The starting design is a nanobody modelled against the bacterial small ribosomal subunit protein bS6, where it lies across several strands and an adjoining loop.

Target sequence: MLTEYEMVTLFHPRLDEEGVEQVSQWLQDRIASLGGEDITVIPWGRRKLAYPIQKQLEATYIQIDFKLDGSRVAELTRAMRIHEDIMRQLVVRKQDL

Starting design: QVQLQESGGGLVQAGGSLRLSCAASGNSYILLIGGWYRQAPGKEREFVAGILSADPDYADSVKGRFTISRDNAKNTVYLQMNSLKPEDTAVYYCAAEAYKQIKFYWGQGTQVTVSS

Every structure and outcome here is computed, and none comes from a binding measurement. Residues are numbered sequentially along each chain, not by an antibody scheme.

The binder's Ile33, Tyr37, Phe47 and Phe104 gather around the target loop at Ala50, Tyr51 and Pro52. In CDR2, the backbones of Ile51 and Leu52 hydrogen-bond to target Tyr51, while Asp55 and Asp57 pair with target Arg81 and Arg88. In CDR3, Tyr99 and Lys100 reach target Glu6 and nearby hydrophobic side chains. Each variant is made from the best design so far, the incumbent, and compared with it.

The first variant, D55E, lengthens a CDR2 aspartate that forms a salt bridge with target Arg81 and rests against Arg88. It scores about level with the starting design, which remains the incumbent. Glu55 pairs with Arg88 instead, so one salt bridge seems simply to replace another, and added contacts at binder Tyr37 and Gln101 bring no net gain.

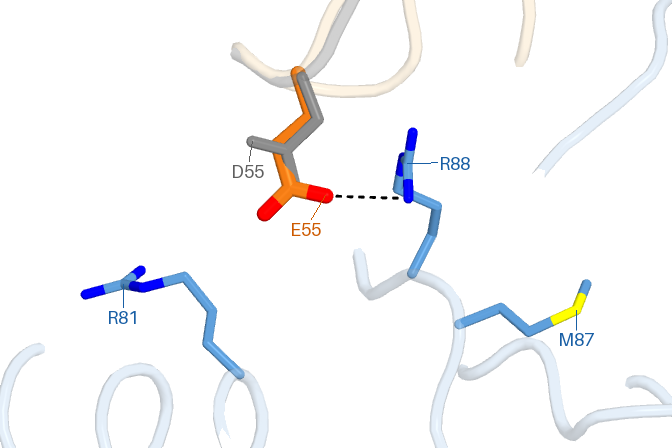
D55E beside target Arg81, Met87 and Arg88, with the old side chain in gray, the new one in orange and target residues in blue. The close-ups each come from a single predicted structure, whose polar contacts are dashed; the text follows the consensus of the predictions, so the two can differ.

I33M changes a CDR1 isoleucine that lies against target Tyr51. The modelled interface improves, and the edit is carried forward. Met33 touches target Ala50 as well as Tyr51, probably because its longer, flexible side chain can follow the loop while staying nonpolar.

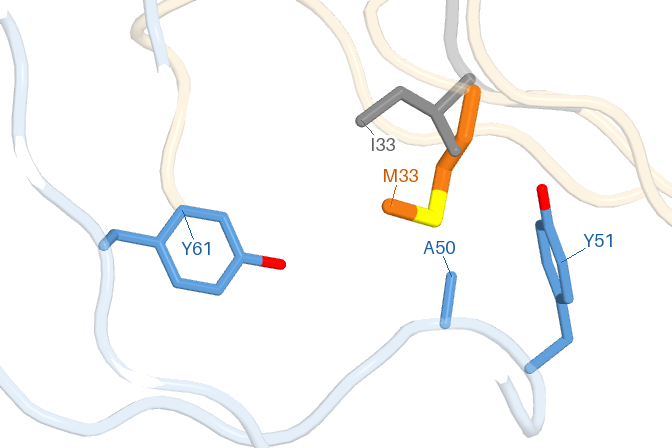
I33M with target Ala50, Tyr51 and Tyr61.

In CDR3, Y99R replaces a tyrosine that hydrogen-bonds to target Glu6 and contacts Val8 and Leu97. The variant scores far below the incumbent. It cannot be placed reliably on the target, so its contacts are unknown. Arginine could in principle pair with Glu6, but it is probably a poor substitute for an aromatic ring beside hydrophobic residues.

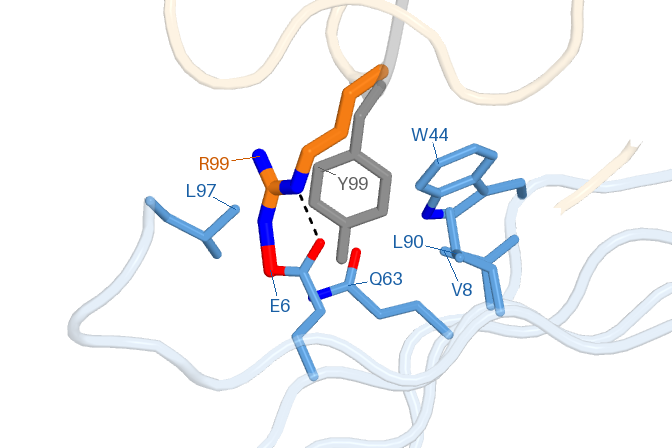
Y99R among target Glu6, Val8, Trp44, Gln63, Leu90 and Leu97.

L32V shortens a CDR1 leucine that meets target Leu90. This variant is predicted to bind more weakly and is dropped. Val32 still reaches Leu90, and binder Tyr99 gains contact with target Glu6, so no lost partner explains the result. The shorter, beta-branched side chain may fill the space less well.

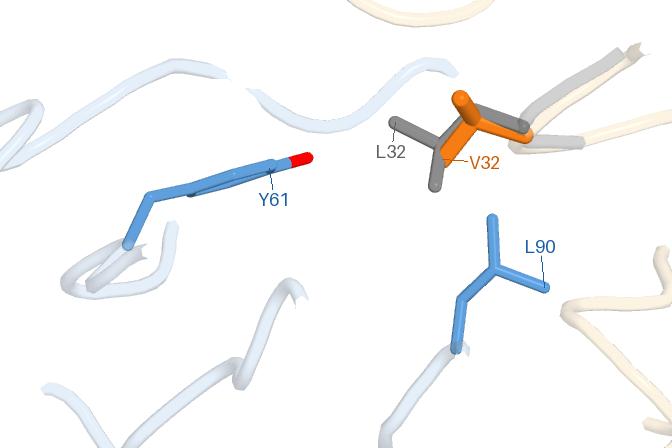
L32V near target Tyr61 and Leu90.

S53E puts an acid in place of a CDR2 serine that only grazes target Gln89 and Leu90. The modelled interface deteriorates, and serine stays. Glu53 makes fuller contact with Leu90, but a carboxylate beside a hydrophobic side chain likely gives up water without finding a compensating partner.

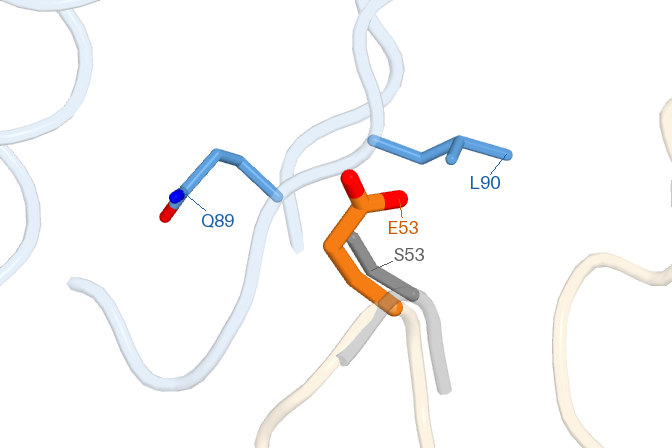
S53E next to target Gln89 and Leu90.

M33E/E97S alters both the CDR1 methionine lying on target Ala50 and Tyr51 and a CDR3 glutamate that forms a salt bridge with target Arg47. The pair scores far below the incumbent, and the prediction settles on no dependable arrangement of the chains. Charge at a nonpolar contact and removal of a salt bridge are both plausible causes, which this variant cannot separate.

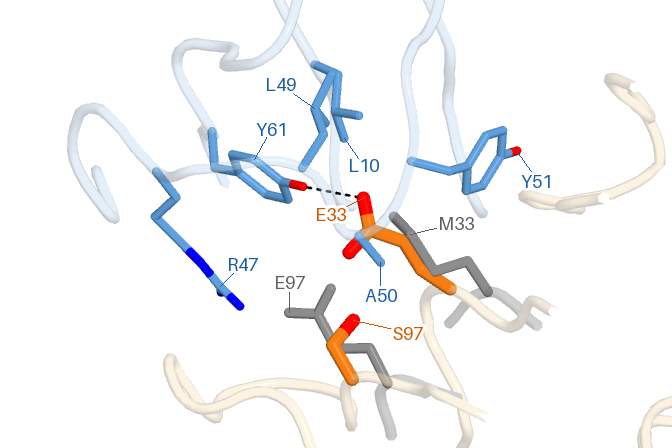
M33E/E97S with target Leu10, Arg47, Leu49, Ala50, Tyr51 and Tyr61.

K100N exchanges the CDR3 lysine that pairs with target Glu6 and runs alongside Trp44. The variant is predicted to bind much more weakly and is discarded. Its position on the target is too uncertain for contacts to be read. Short and neutral, asparagine presumably replaces neither the charge facing Glu6 nor the hydrocarbon stretch against the tryptophan ring.

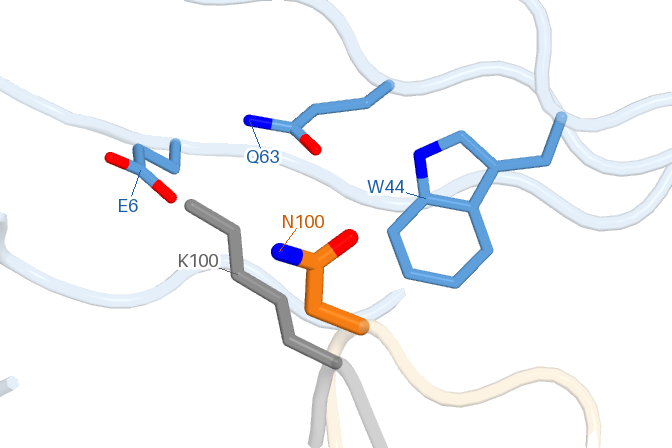
K100N beside target Glu6, Trp44 and Gln63.

Further along CDR3, F104N swaps a phenylalanine that contacts target Ala50 for a small amide. It scores above the incumbent and takes its place. Asn104 keeps the Ala50 contact, and binder Glu97 now settles against target Tyr61. A large ring appears unnecessary here, and removing it may let CDR3 sit more comfortably.

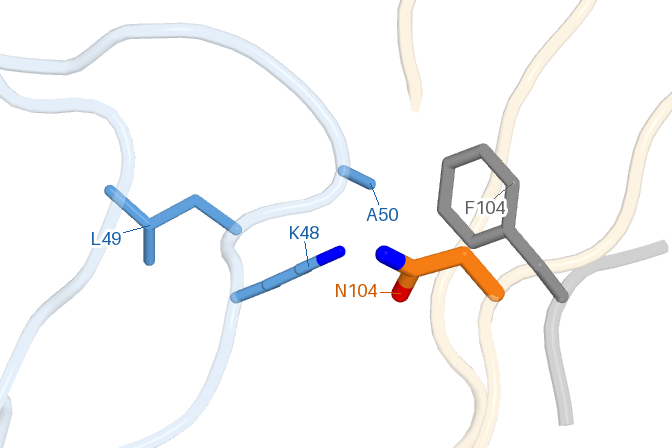
F104N alongside target Lys48, Leu49 and Ala50.

I51A trims a CDR2 isoleucine whose link to the target is a hydrogen bond from its own backbone to target Tyr51. The modelled interface deteriorates sharply, so isoleucine is retained. Binder Ala51 makes the same bond, and the contacts leave the loss unexplained. One possibility is that the larger side chain supports CDR2 from within the nanobody.

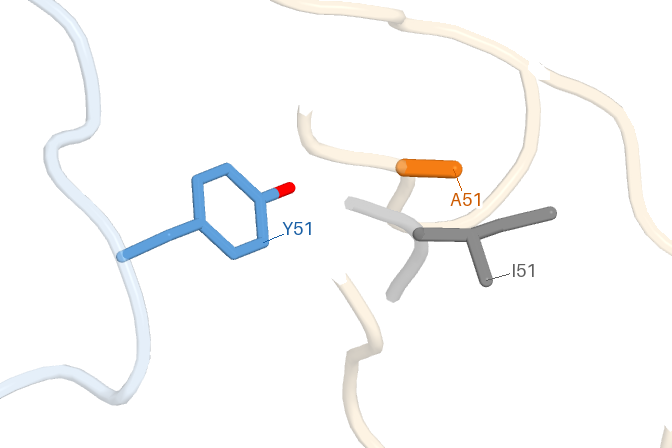
The binder edit I51A with target Tyr51.

L52F/I102E combines edits in CDR2 and CDR3. Binder Leu52 leans on target Arg88 and hydrogen-bonds through its backbone to target Tyr51, while binder Ile102 only brushes target Arg47. The variant is predicted to bind more tightly, and both edits are kept. Phe52 preserves the leucine's contacts and extends to target Leu10, Gln89 and Leu90, whereas Glu102 remains at the fringe of Arg47. Broader packing or an acid near a positive charge could each help, but neither edit can be credited from this result.

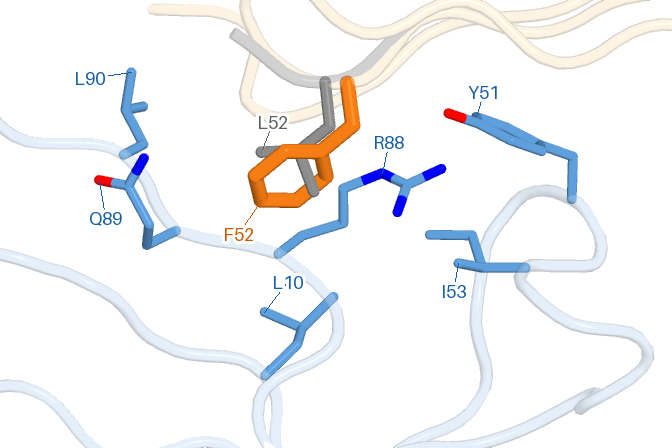
L52F among target Leu10, Tyr51, Ile53, Arg88, Gln89 and Leu90.

M33E is next made alone, replacing a methionine that now spans target Leu49, Ala50 and Tyr51. It scores far below the incumbent. Glu33 hardly reaches the loop, binder Tyr37 loses its contact with target Tyr51, and binder Glu97 parts from target Tyr61. A new contact between binder Ser53 and target Leu90 does not compensate. Charge seems poorly tolerated in this nonpolar spot, and this edit could have been enough to account for the earlier M33E/E97S result.

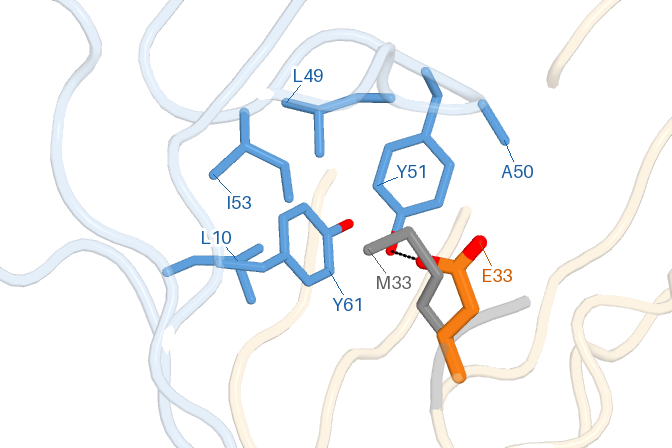
M33E with target Leu10, Leu49, Ala50, Tyr51, Ile53 and Tyr61.

F52L restores the original CDR2 leucine, removing the ring that touches target Leu10, Arg88, Gln89 and Leu90 while leaving binder Glu102 in place. Predicted binding is essentially unchanged, and the incumbent keeps Phe52. Leu52 retains only the Arg88 contact and the backbone bond to target Tyr51, and binder Tyr99 loses touch with target Trp44. The ring's extra contacts therefore seem to add little. This points toward I102E as a contributor to the earlier gain, although its marginal contact does not show how.

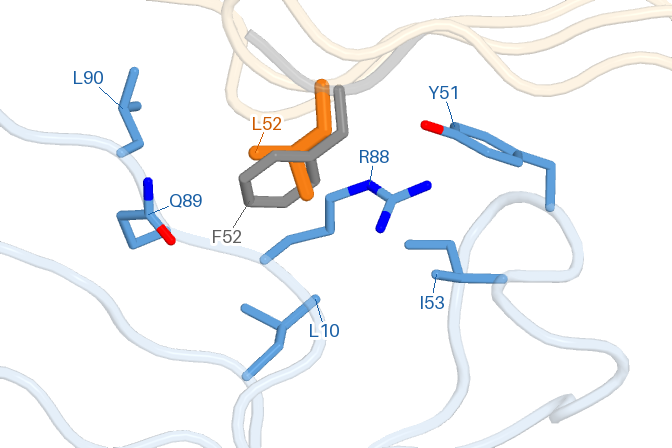
F52L among target Leu10, Tyr51, Ile53, Arg88, Gln89 and Leu90.

L32F/G50A enlarges a CDR1 leucine now touching target Val8 and Leu90, and adds a methyl group to a CDR2 glycine that skims target Tyr51. The modelled interface deteriorates greatly, and neither edit is kept. Phe32 contacts Leu90 but not Val8, and binder Ala50 presses on Tyr51. Meanwhile binder Met33 loses target Ala50, and target Tyr51 loses both its bond to the Phe52 backbone and its packing with binder Asp57. Added bulk probably displaces neighbouring contacts, though either edit could be responsible.

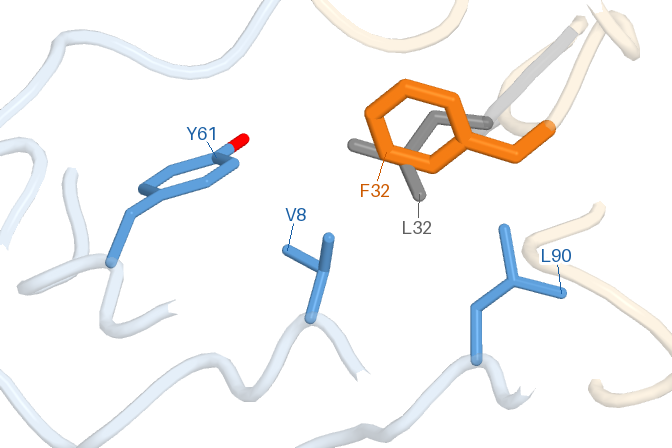
L32F near target Val8, Tyr61 and Leu90.

I30F places a ring at a CDR1 position where isoleucine makes only glancing contact with target Val92 and Leu97. This variant scores above the incumbent and succeeds it. Phe30 lies against target Leu90 and Val92, and binder Tyr29 gains contact with target Leu97, although binder Tyr99 loses target Trp44. The larger side chain likely covers a hydrophobic patch that isoleucine could scarcely reach.

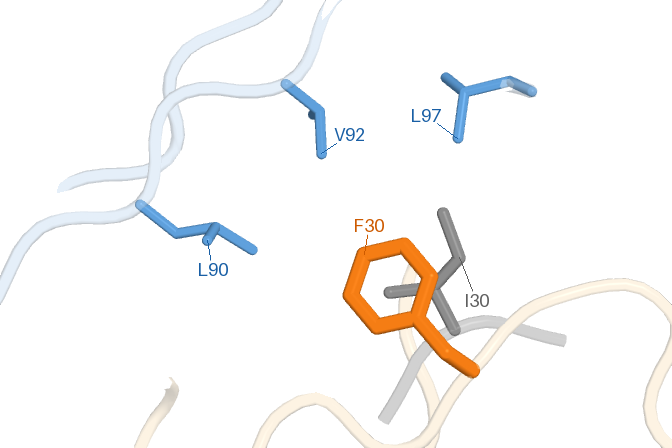
I30F beside target Leu90, Val92 and Leu97.

N104Y replaces the CDR3 asparagine, which in the current incumbent hydrogen-bonds to the backbone of target Lys48 and Leu49 and touches Ala50. The result is predicted to bind far more weakly, so asparagine stays. Tyr104 keeps the Ala50 contact without those bonds. Binder Tyr29 also separates from target Leu97, and binder Asp57 loses its hydrogen bond to target Tyr51. Together with F104N, this suggests that the exposed target backbone suits a compact amide better than an aromatic ring.

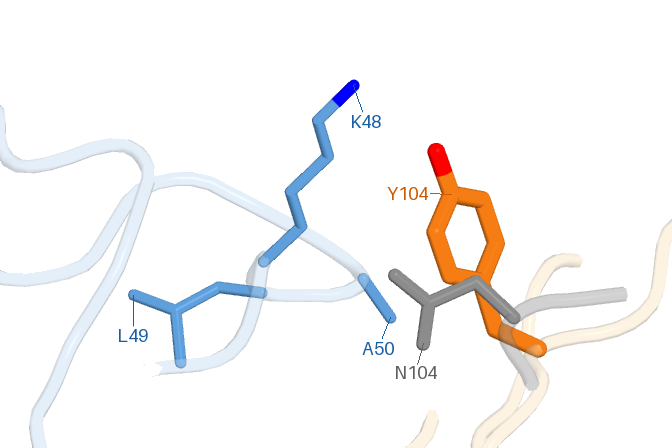
N104Y alongside target Lys48, Leu49 and Ala50.

G34A/A54G adds a methyl group to a CDR1 glycine at the edge of target Tyr51 and removes one from a CDR2 alanine with no consistent target contact. The variant scores about the same as the incumbent and is not adopted. Ala34 still only skirts Tyr51, and Gly54 finds no steady partner. Both positions seem peripheral, although opposing effects could have cancelled.

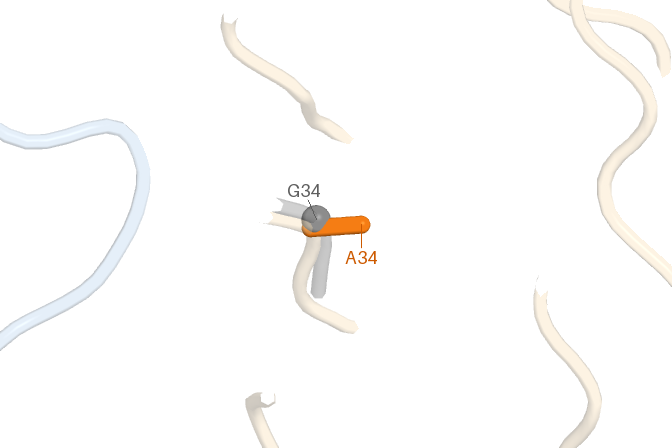
G34A, with no target residue near enough to be drawn.

The best design overall is the incumbent established by I30F. It carries I30F/I33M/L52F/I102E/F104N, scores far above the starting design and has a confidently predicted interface.

Final design: QVQLQESGGGLVQAGGSLRLSCAASGNSYFLLMGGWYRQAPGKEREFVAGIFSADPDYADSVKGRFTISRDNAKNTVYLQMNSLKPEDTAVYYCAAEAYKQEKNYWGQGTQVTVSS

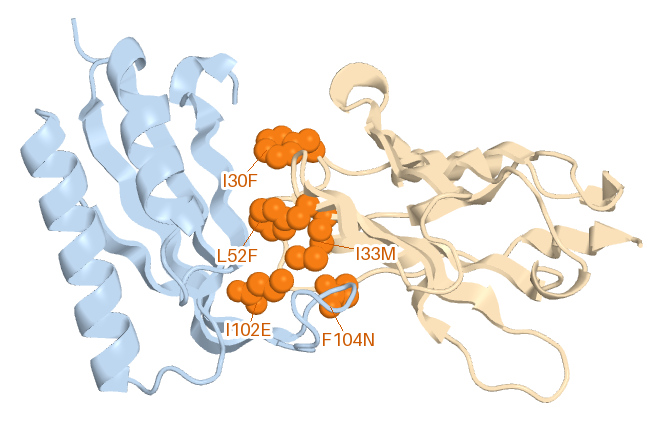
The final complex, with the target in pale blue, the binder in pale orange and side chains that differ from the start as orange spheres.

Against this target, the predictions favor a binder that fits closely around the loop from Leu49 to Pro52. Binder position 33 needs a nonpolar side chain, with methionine the best of those tried, supported by framework Tyr37 and Phe47 and by CDR2 backbone bonds to target Tyr51. Position 104 does best with asparagine, which can bond to the target backbone. Over the hydrophobic strand surface at target Leu90 and Val92, the preferred binder residues are phenylalanine at 30 and leucine at 32, while leucine and phenylalanine serve about equally at 52. Binder Ile51 matters even though its contact is through the backbone.

Near target Glu6, the predictions favor the binder's Tyr99 and Lys100, each combining a polar bond with nonpolar contact. Binder Asp57 and Glu97 complement target Arg88 and Arg47, and Glu102 may help, though their separate contributions are less certain. The changes to avoid are glutamate at binder 33 or 53, arginine at 99, an aromatic ring at 104, the shorter side chains tried at 32, 51 and 100, and enlarging 32 and 50 together.